Researcher: How does a binder hold on to a surface where acidic side chains, which are costly to strip of water, lie among hydrophobic ones? That is the problem at this site on a bacterial metallopeptidase domain-containing protein.

The target sequence is: MAPPVDPPAFVNIGGKRIPVVVVDAMPGRLAEYDPEKRKIKILRELLQDKQVFRDTLVHEVIHCALDLAGISFNTSGVLSEKIEEQVVTAVETLAAPAIIRVWRI

The starting nanobody is: EVQLVESGGGLVQPGGSLRLSCAASDYTFSDQYMGWYRQAPGKGREFVAAIDIDGRRIYADSVKGRFTISRDNSKNTVYLQMNSLRAEDTAVYYCAALTGPSFEASYWGQGTQVTVSS

The predicted pose of the binder on its target:
Amino acid sequence: MAPPVDPPAFVNIGGKRIPVVVVDAMPGRLAEYDPEKRKIKILRELLQDKQVFRDTLVHEVIHCALDLAGISFNTSGVLSEKIEEQVVTAVETLAAPAIIRVWRI
Amino acid sequence: EVQLVESGGGLVQPGGSLRLSCAASDYTFSDQYMGWYRQAPGKGREFVAAIDIDGRRIYADSVKGRFTISRDNSKNTVYLQMNSLRAEDTAVYYCAALTGPSFEASYWGQGTQVTVSS
Repeated sequence: MAPPVDPPAFVNIGGKRIPVVVVDAMPGRLAEYDPEKRKIKILRELLQDKQVFRDTLVHEVIHCALDLAGISFNTSGVLSEKIEEQVVTAVETLAAPAIIRVWRI
Repeated sequence: EVQLVESGGGLVQPGGSLRLSCAASDYTFSDQYMGWYRQAPGKGREFVAAIDIDGRRIYADSVKGRFTISRDNSKNTVYLQMNSLRAEDTAVYYCAALTGPSFEASYWGQGTQVTVSS
């Protein structure tokens, strides 16, 4: 039986330490970026699969970056909620793997 | 609009098995996760299992090793195989499409009752 993922206590985003908090319950969602408290919450069950955890954490990191940039739906309304989710999903699924590979050069 | 219809619930003895199905209509491949939740009387709805379009699976600790979530994309259907059932598994089981922000469940089925009783 593989051990669960050991999540980081925080991630650095734009020079800020953003806490990553594992929670035991999150009705109706798997993860959340909280812009008021500037923290990422991850459902404990996500720790059982490294790829699911990584993809989910990346998703919330992008939400955080948009919040810190002042363009998030919750921050300024520059992005609508629907468009923000489409942007985050596109960056997560299309760009993030390429960025990781480039960074390793 | 997305409609989700659960089936396969029923009455079963402890140690028994049931297989739940959730047929989705108008659901597109842009949706990343399908999930199962359950709600026992007087309690909040709790996470059971989720599966993404690529077949990656996660489970609540209380069901891990006993329940298996699976997906048949050709039928646009998600399944929950429940083995070694216990009395505490008694609940209404809901299928959910986790398509909203941060995987928020935007669509829910009406639920199917699972009762584990001797």

Modeller: All structures and binding outcomes here are computed, with none measured experimentally. Numbering runs sequentially along each chain, without an antibody scheme. Each variant is compared with the parent, the best design so far.

Researcher: Suppose p.Gly100Pro is introduced into the binder's CDR3. What happens to binding?

Modeller: It is predicted to weaken. Gly100 only grazes target Glu85, and the variant has no reliable pose. Proline may restrict a backbone that needs glycine's freedom.

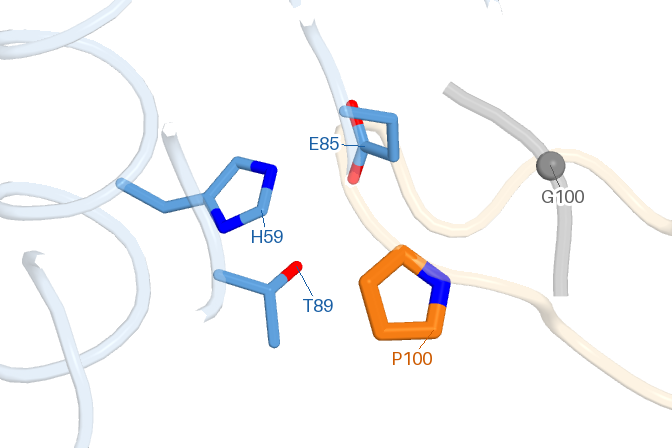
Binder p.Gly100Pro overlaid on the parent's pose, with the old residue gray, the new orange, and target His59, Glu85 and Thr89 blue. These views use one predicted model apiece and draw its polar contacts as dashes; the text counts only contacts that most of the models share.

Researcher: What is the expected outcome of p.Leu98His, also in CDR3?

Modeller: Probably unchanged binding, so the parent stays. The modelled histidine rests against target Leu30 as leucine does. Binder Ser102 gains contact with target Glu32, while binder Ile58 loses target Leu30.

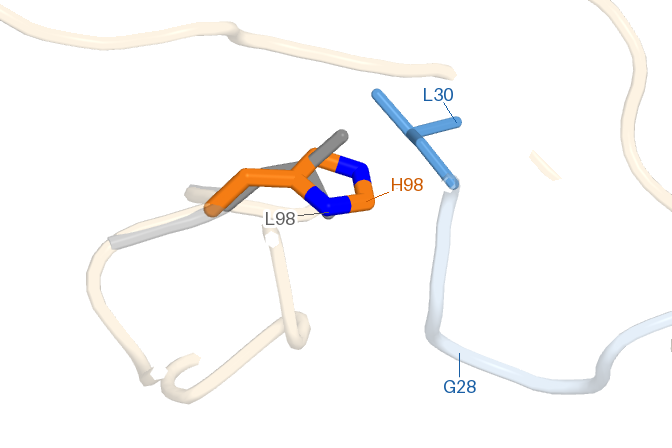
Binder p.Leu98His with target Gly28 and Leu30.

Researcher: True or false: p.Ile58Met + p.Glu104Asn, in CDR2 and CDR3, would cost some binding.

Modeller: True, a loss is predicted. In the parent, Ile58 lies against target Leu30, Leu46 and Gln48, and Glu104 forms a salt bridge with target Arg29. Neutral asparagine cannot keep that charge pair, but the variant cannot be placed reliably, and either substitution could be responsible.

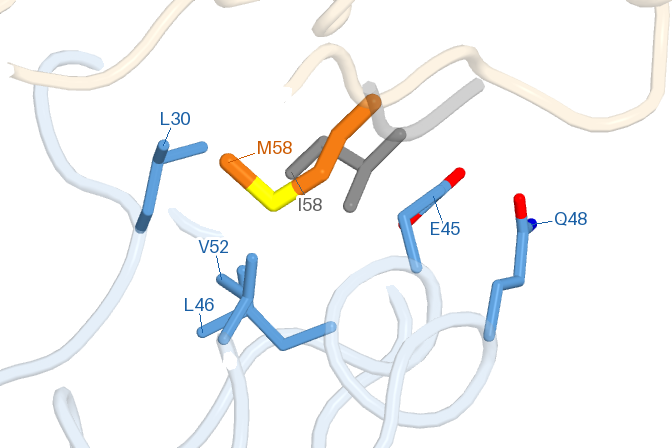
Binder p.Ile58Met with target Leu30, Leu46 and Gln48.

Researcher: Suppose CDR3 receives p.Ser102Thr + p.Phe103Asn. What happens?

Modeller: Little change in binding is predicted, and the parent stays. Binder Ser102's hydrogen bond to target Glu60 gives way to a backbone bond with target Arg29, and Phe103's contacts with target Leu30 and Thr56 disappear. The pose shifts, breaking binder Glu104's salt bridge and Ala105's backbone bond to target Gly28. New hydrogen bonds from framework Tyr37 to the backbone of target Met26 and Gly28 may compensate.

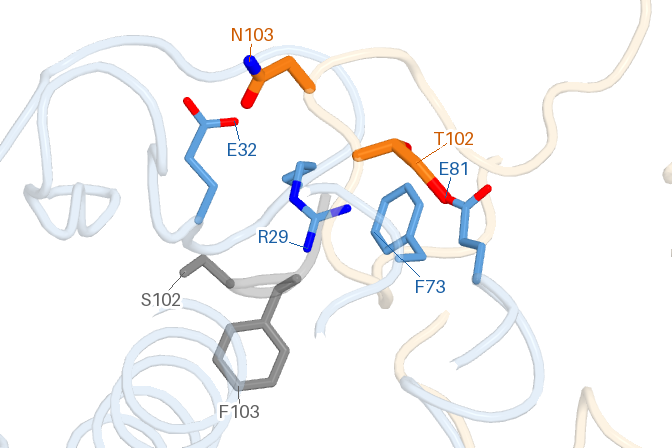
Binder p.Ser102Thr + p.Phe103Asn, with the parent overlaid on the new pose, beside target Arg29 and Glu32.

Researcher: What is expected of p.Ile58Leu in CDR2?

Modeller: Diminished predicted binding, with no dependable pose. Leucine is similarly hydrophobic but branches farther from the backbone, so the fit against target Leu30, Leu46 and Gln48 may depend on shape.

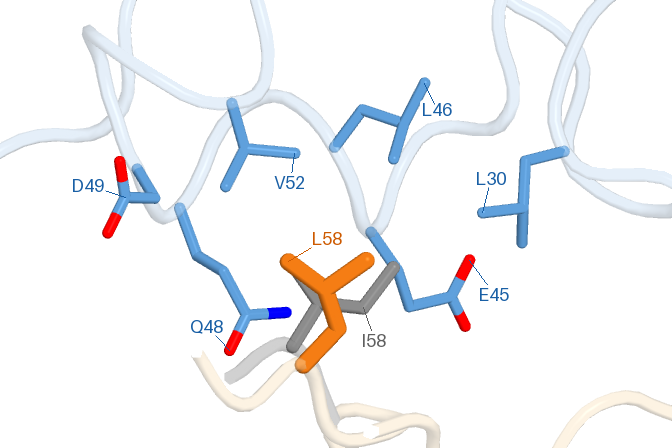
Binder p.Ile58Leu with target Leu30, Leu46 and Gln48.

Researcher: True or false: p.Pro101Gly + p.Phe103Trp in CDR3 would cost some binding.

Modeller: False; it gains predicted binding and becomes the parent. Where phenylalanine meets target Leu30 and Thr56, the larger tryptophan spans target Leu30, Leu46 and Val52. Binder position 101 trades contact with target Glu81 for a backbone hydrogen bond to target His59. Binder Ser102 adds hydrogen bonds to the backbone of target Leu30 and Ala31, and binder Ile58 reaches target Glu45. Fuller hydrophobic cover and a freer loop may both help, but their effects cannot be separated.

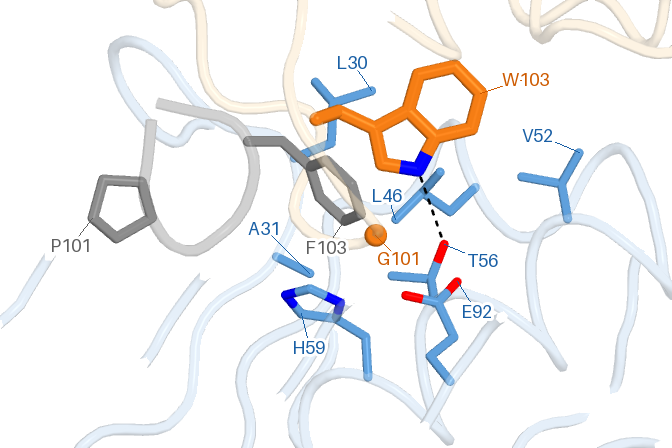
Binder p.Pro101Gly + p.Phe103Trp with target Leu30, Leu46, Val52 and His59.

Researcher: Suppose this parent takes p.Ile58Asn. What happens?

Modeller: Predicted binding weakens sharply. Binder Ile58 now sits against target Glu45, Gln48 and Val52. The variant has no trustworthy pose, but a small polar amide plausibly suits valine and the carbon stems of the other two poorly.

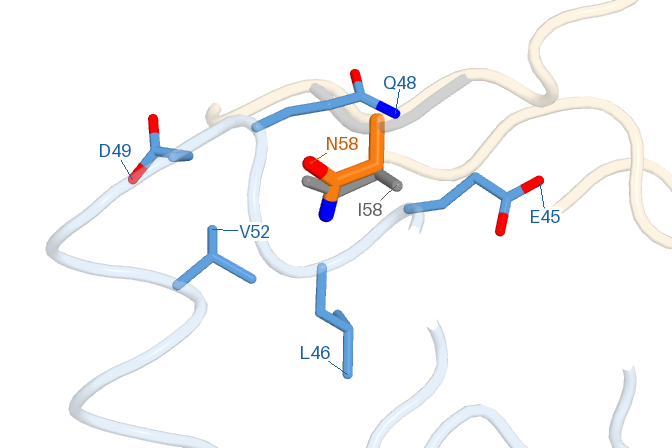
Binder p.Ile58Asn overlaid on the parent's pose, with target Glu45, Gln48 and Val52.

Researcher: What is the expected outcome of p.Gly101Gln in CDR3?

Modeller: Weaker predicted binding, with the placement uncertain. Gly101 bonds to target His59 through its backbone, and a side chain might crowd that approach or disfavor the loop's conformation.

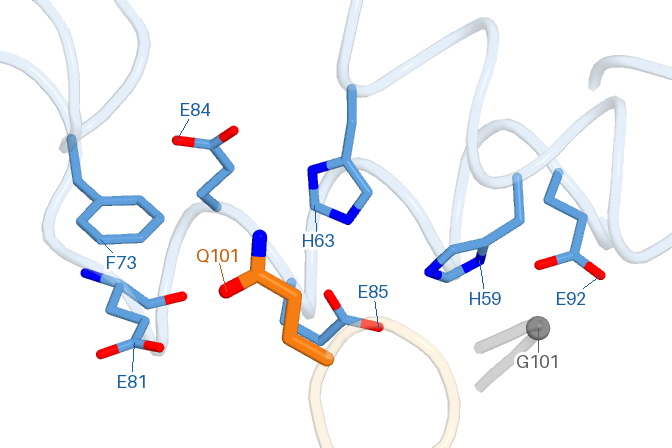
Binder p.Gly101Gln overlaid on the parent's pose, with target His59, Glu81 and Glu85.

Researcher: True or false: p.Ile58Met alone would cost some binding.

Modeller: True, and the predicted loss is large. No clear pose emerges. Methionine is nonpolar but longer and more flexible, so it may not reproduce isoleucine's compact fit against target Glu45, Gln48 and Val52.

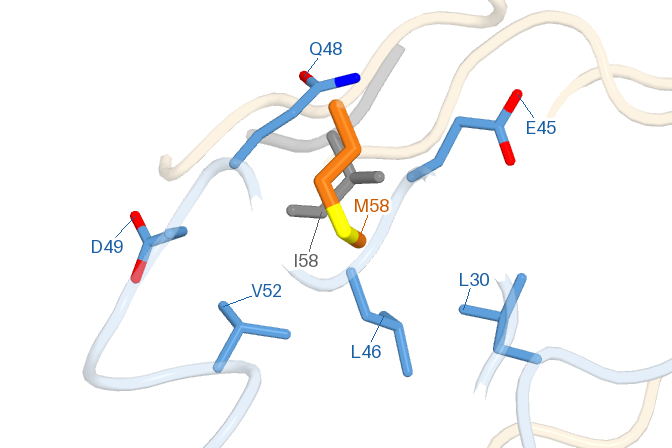
Binder p.Ile58Met with target Glu45, Gln48 and Val52.

Researcher: Suppose p.Ile58Phe puts a ring there. What happens?

Modeller: Binding is predicted to fall steeply, without a reliable pose. A broad, rigid ring may be too bulky for the space isoleucine fills beside the target's helical residues.

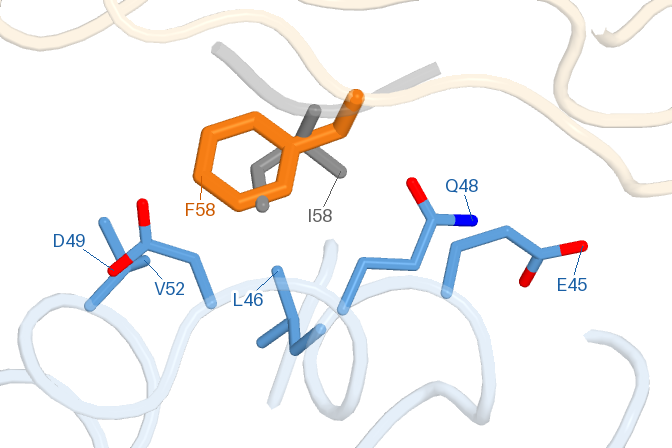
Binder p.Ile58Phe with target Glu45, Leu46, Gln48 and Val52.

Researcher: What is expected of p.Ile58Gln + p.Glu104Ala?

Modeller: Greatly diminished predicted binding, with the new contacts unresolved. Glutamine puts a polar group where isoleucine meets target Val52, and alanine removes the charge paired with target Arg29. Either or both could matter.

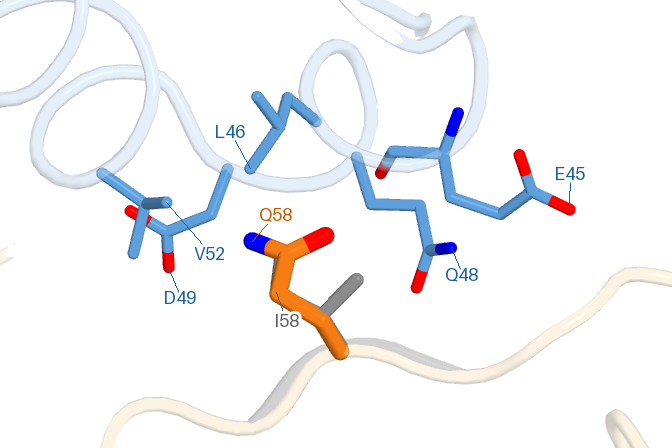
Binder p.Ile58Gln overlaid on the parent's pose, with target Glu45, Gln48 and Val52.

Researcher: True or false: p.Arg56Lys in CDR2 would cost some binding.

Modeller: True, much of the predicted binding is lost. Arg56 forms a salt bridge with target Asp55, hydrogen-bonds to target Gln51, and lies along that residue and Val52. Lysine keeps the charge yet gives no settled pose, suggesting that arginine's reach and flat, multi-donor tip matter.

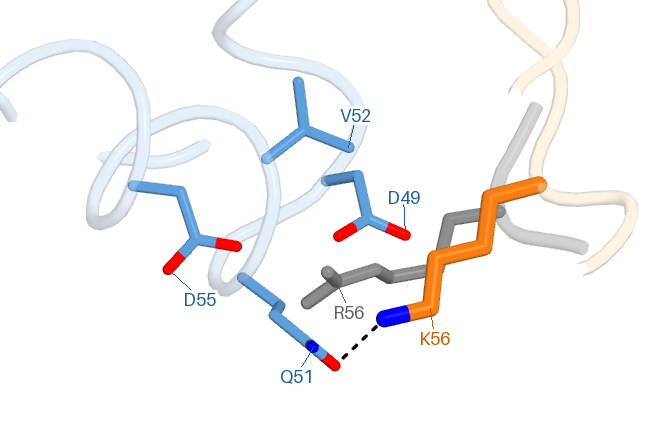
Binder p.Arg56Lys with target Gln51, Val52 and Asp55.

Researcher: Suppose CDR3 takes p.Gly100Ser + p.Gly101Ser. What happens?

Modeller: Binding is expected to weaken, and the pose is uncertain. The glycines brush target Glu85 and bond to target His59, respectively. Even small side chains may disturb this stretch, though neither position can be singled out.

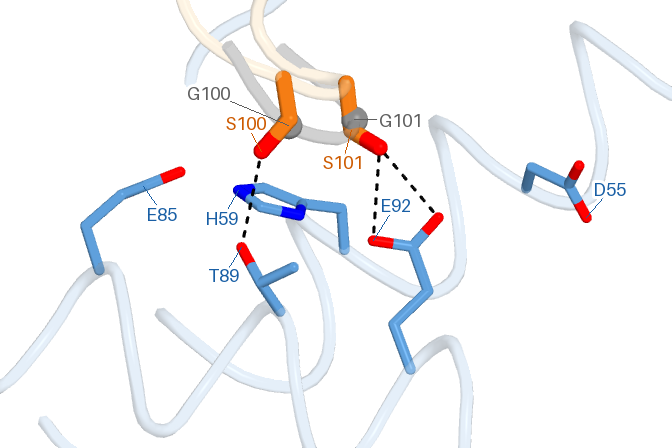
Binder p.Gly100Ser + p.Gly101Ser with target His59 and Glu85.

Researcher: What is the expected outcome of p.Arg56Leu?

Modeller: Far weaker predicted binding, with no dependable placement. Leucine can supply neither the salt bridge to target Asp55 nor the side-chain hydrogen bond to target Gln51. Taken with lysine, this suggests that neither hydrophobicity nor charge alone replaces arginine.

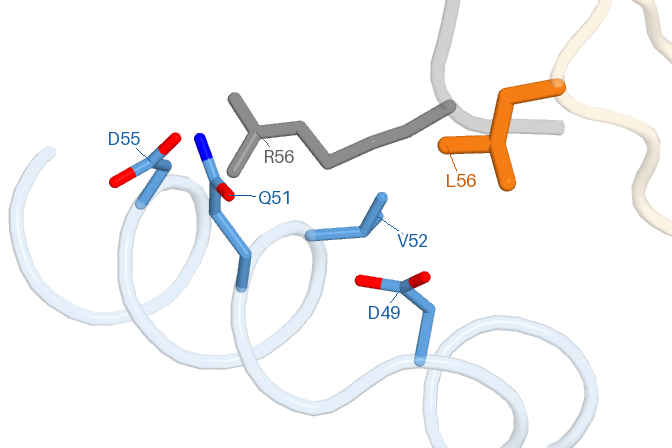
Binder p.Arg56Leu with target Gln51, Val52 and Asp55.

Researcher: True or false: p.Thr99Asn in CDR3 would cost some binding.

Modeller: False; predicted binding is retained, and the parent stays. Thr99 has no consistent target partner here, and the similarly polar asparagine only skims target Glu85. Binder Ser102 loses its bond to target Ala31 at no evident cost.

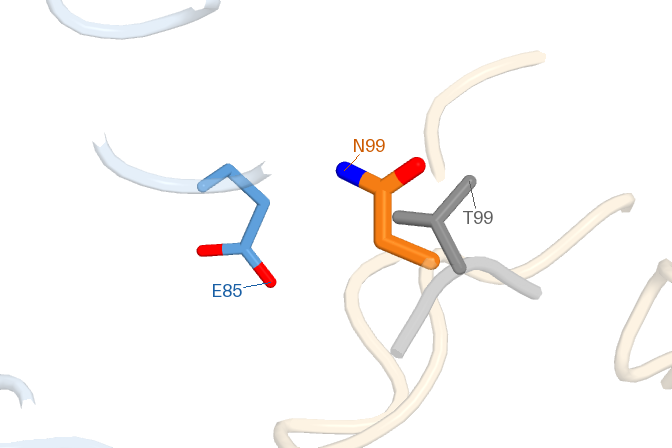
Binder p.Thr99Asn with target Glu85.

Researcher: Suppose p.Leu98Met is introduced next door. What happens?

Modeller: Binding is predicted to improve, and this becomes the parent. Leu98 by now makes no lasting target contact, whereas flexible methionine just reaches target Leu30. Binder Ser102 loses its bond to target Ala31, so the contacts do not really explain the gain.

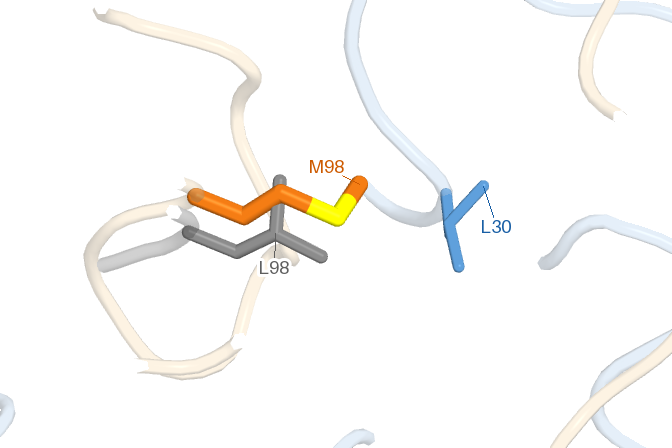
Binder p.Leu98Met with target Leu30.

Researcher: What is expected of p.Tyr59His in the binder's CDR2?

Modeller: Improved predicted binding, and it is carried forward. Both residues make a backbone hydrogen bond to target Gln48. The difference appears at framework Asp61, which gains packing and a backbone hydrogen bond with target Glu45, plus a hydrogen bond to target Gln48. The smaller ring may let this segment settle closer.

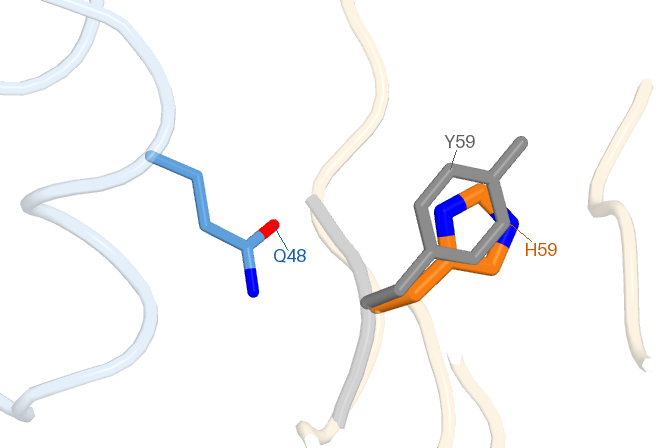
Binder p.Tyr59His with target Gln48.

Researcher: True or false: p.Ala105Ile in CDR3 would cost some binding.

Modeller: False; computed binding holds about level, so the parent stays. The backbone bond to target Gly28 survives, isoleucine adds packing there, and binder Met98 closes on target Leu30. Binder Asp61 loses its packing with target Glu45 and its bond to target Gln48, perhaps cancelling those gains.

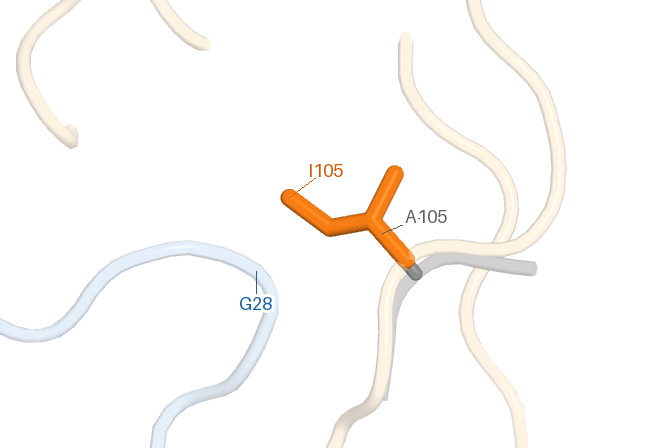
Binder p.Ala105Ile with target Gly28.

Researcher: Suppose p.Gly100Pro is introduced into the current parent. What happens?

Modeller: Predicted binding weakens. Proline keeps glycine's faint contacts with target His59 and Glu85 and grazes target Thr89. However, binder Ser102 loses its bond to target Glu60, and framework Phe47 and Asp61 lose packing with target Leu43 and Glu45, respectively. A stiffer loop may unsettle distant contacts.

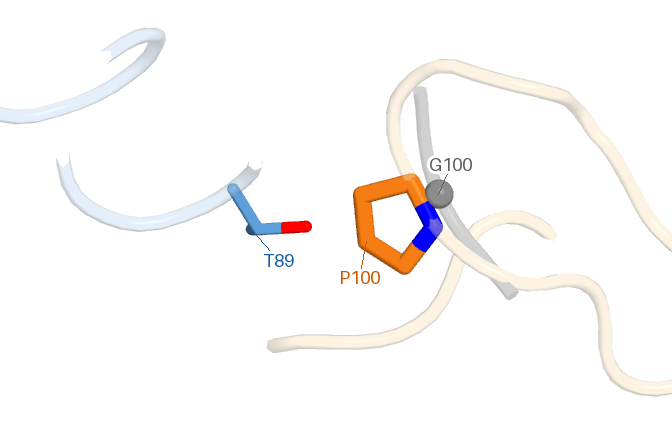
Binder p.Gly100Pro with target Thr89.

Researcher: Which design is best overall?

Modeller: The one carrying p.Tyr59His + p.Leu98Met + p.Pro101Gly + p.Phe103Trp. It is predicted to bind far better than the start, with moderate confidence in the modelled interface.

Its sequence is: EVQLVESGGGLVQPGGSLRLSCAASDYTFSDQYMGWYRQAPGKGREFVAAIDIDGRRIHADSVKGRFTISRDNSKNTVYLQMNSLRAEDTAVYYCAAMTGGSWEASYWGQGTQVTVSS

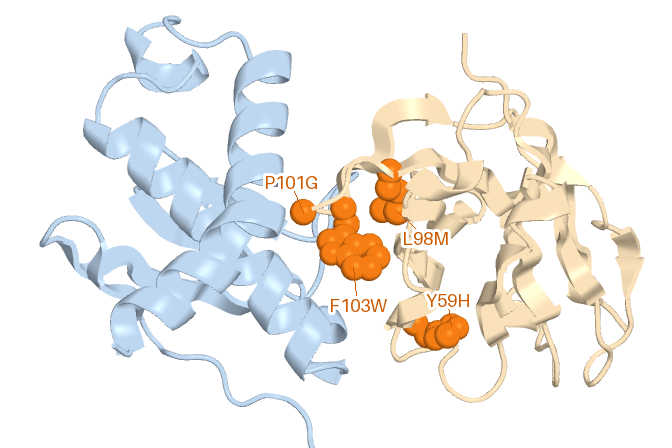
The final complex, with the target pale blue, the binder pale orange, and side chains that differ from the start as orange spheres.

Researcher: What does this target want from a binder?

Modeller: In CDR2, the predictions favor arginine at 56, paired with target Asp55, and compact, branched isoleucine at 58, against target Glu45, Leu46, Gln48 and Val52. They prefer histidine to tyrosine at binder position 59, with framework Asp61 engaging target Glu45 and Gln48, and framework Phe47 covering target Leu30 and Leu43.

In CDR3, they favor glycines at 100 and 101 together with tryptophan at 103, which covers target Leu30, Leu46 and Val52 and hydrogen-bonds to target Thr56. Binder Ser102 and Ala105 pair with the target's backbone, and acidic Glu104 meets target Arg29, although that salt bridge's value is never isolated. Methionine is favored at 98 for unclear reasons, while positions 99 and 105 tolerate the substitutions tried.

The predictions argue against stiffening or enlarging the glycine pair and, most strongly, against replacing binder Arg56 or Ile58, even with close chemical relatives.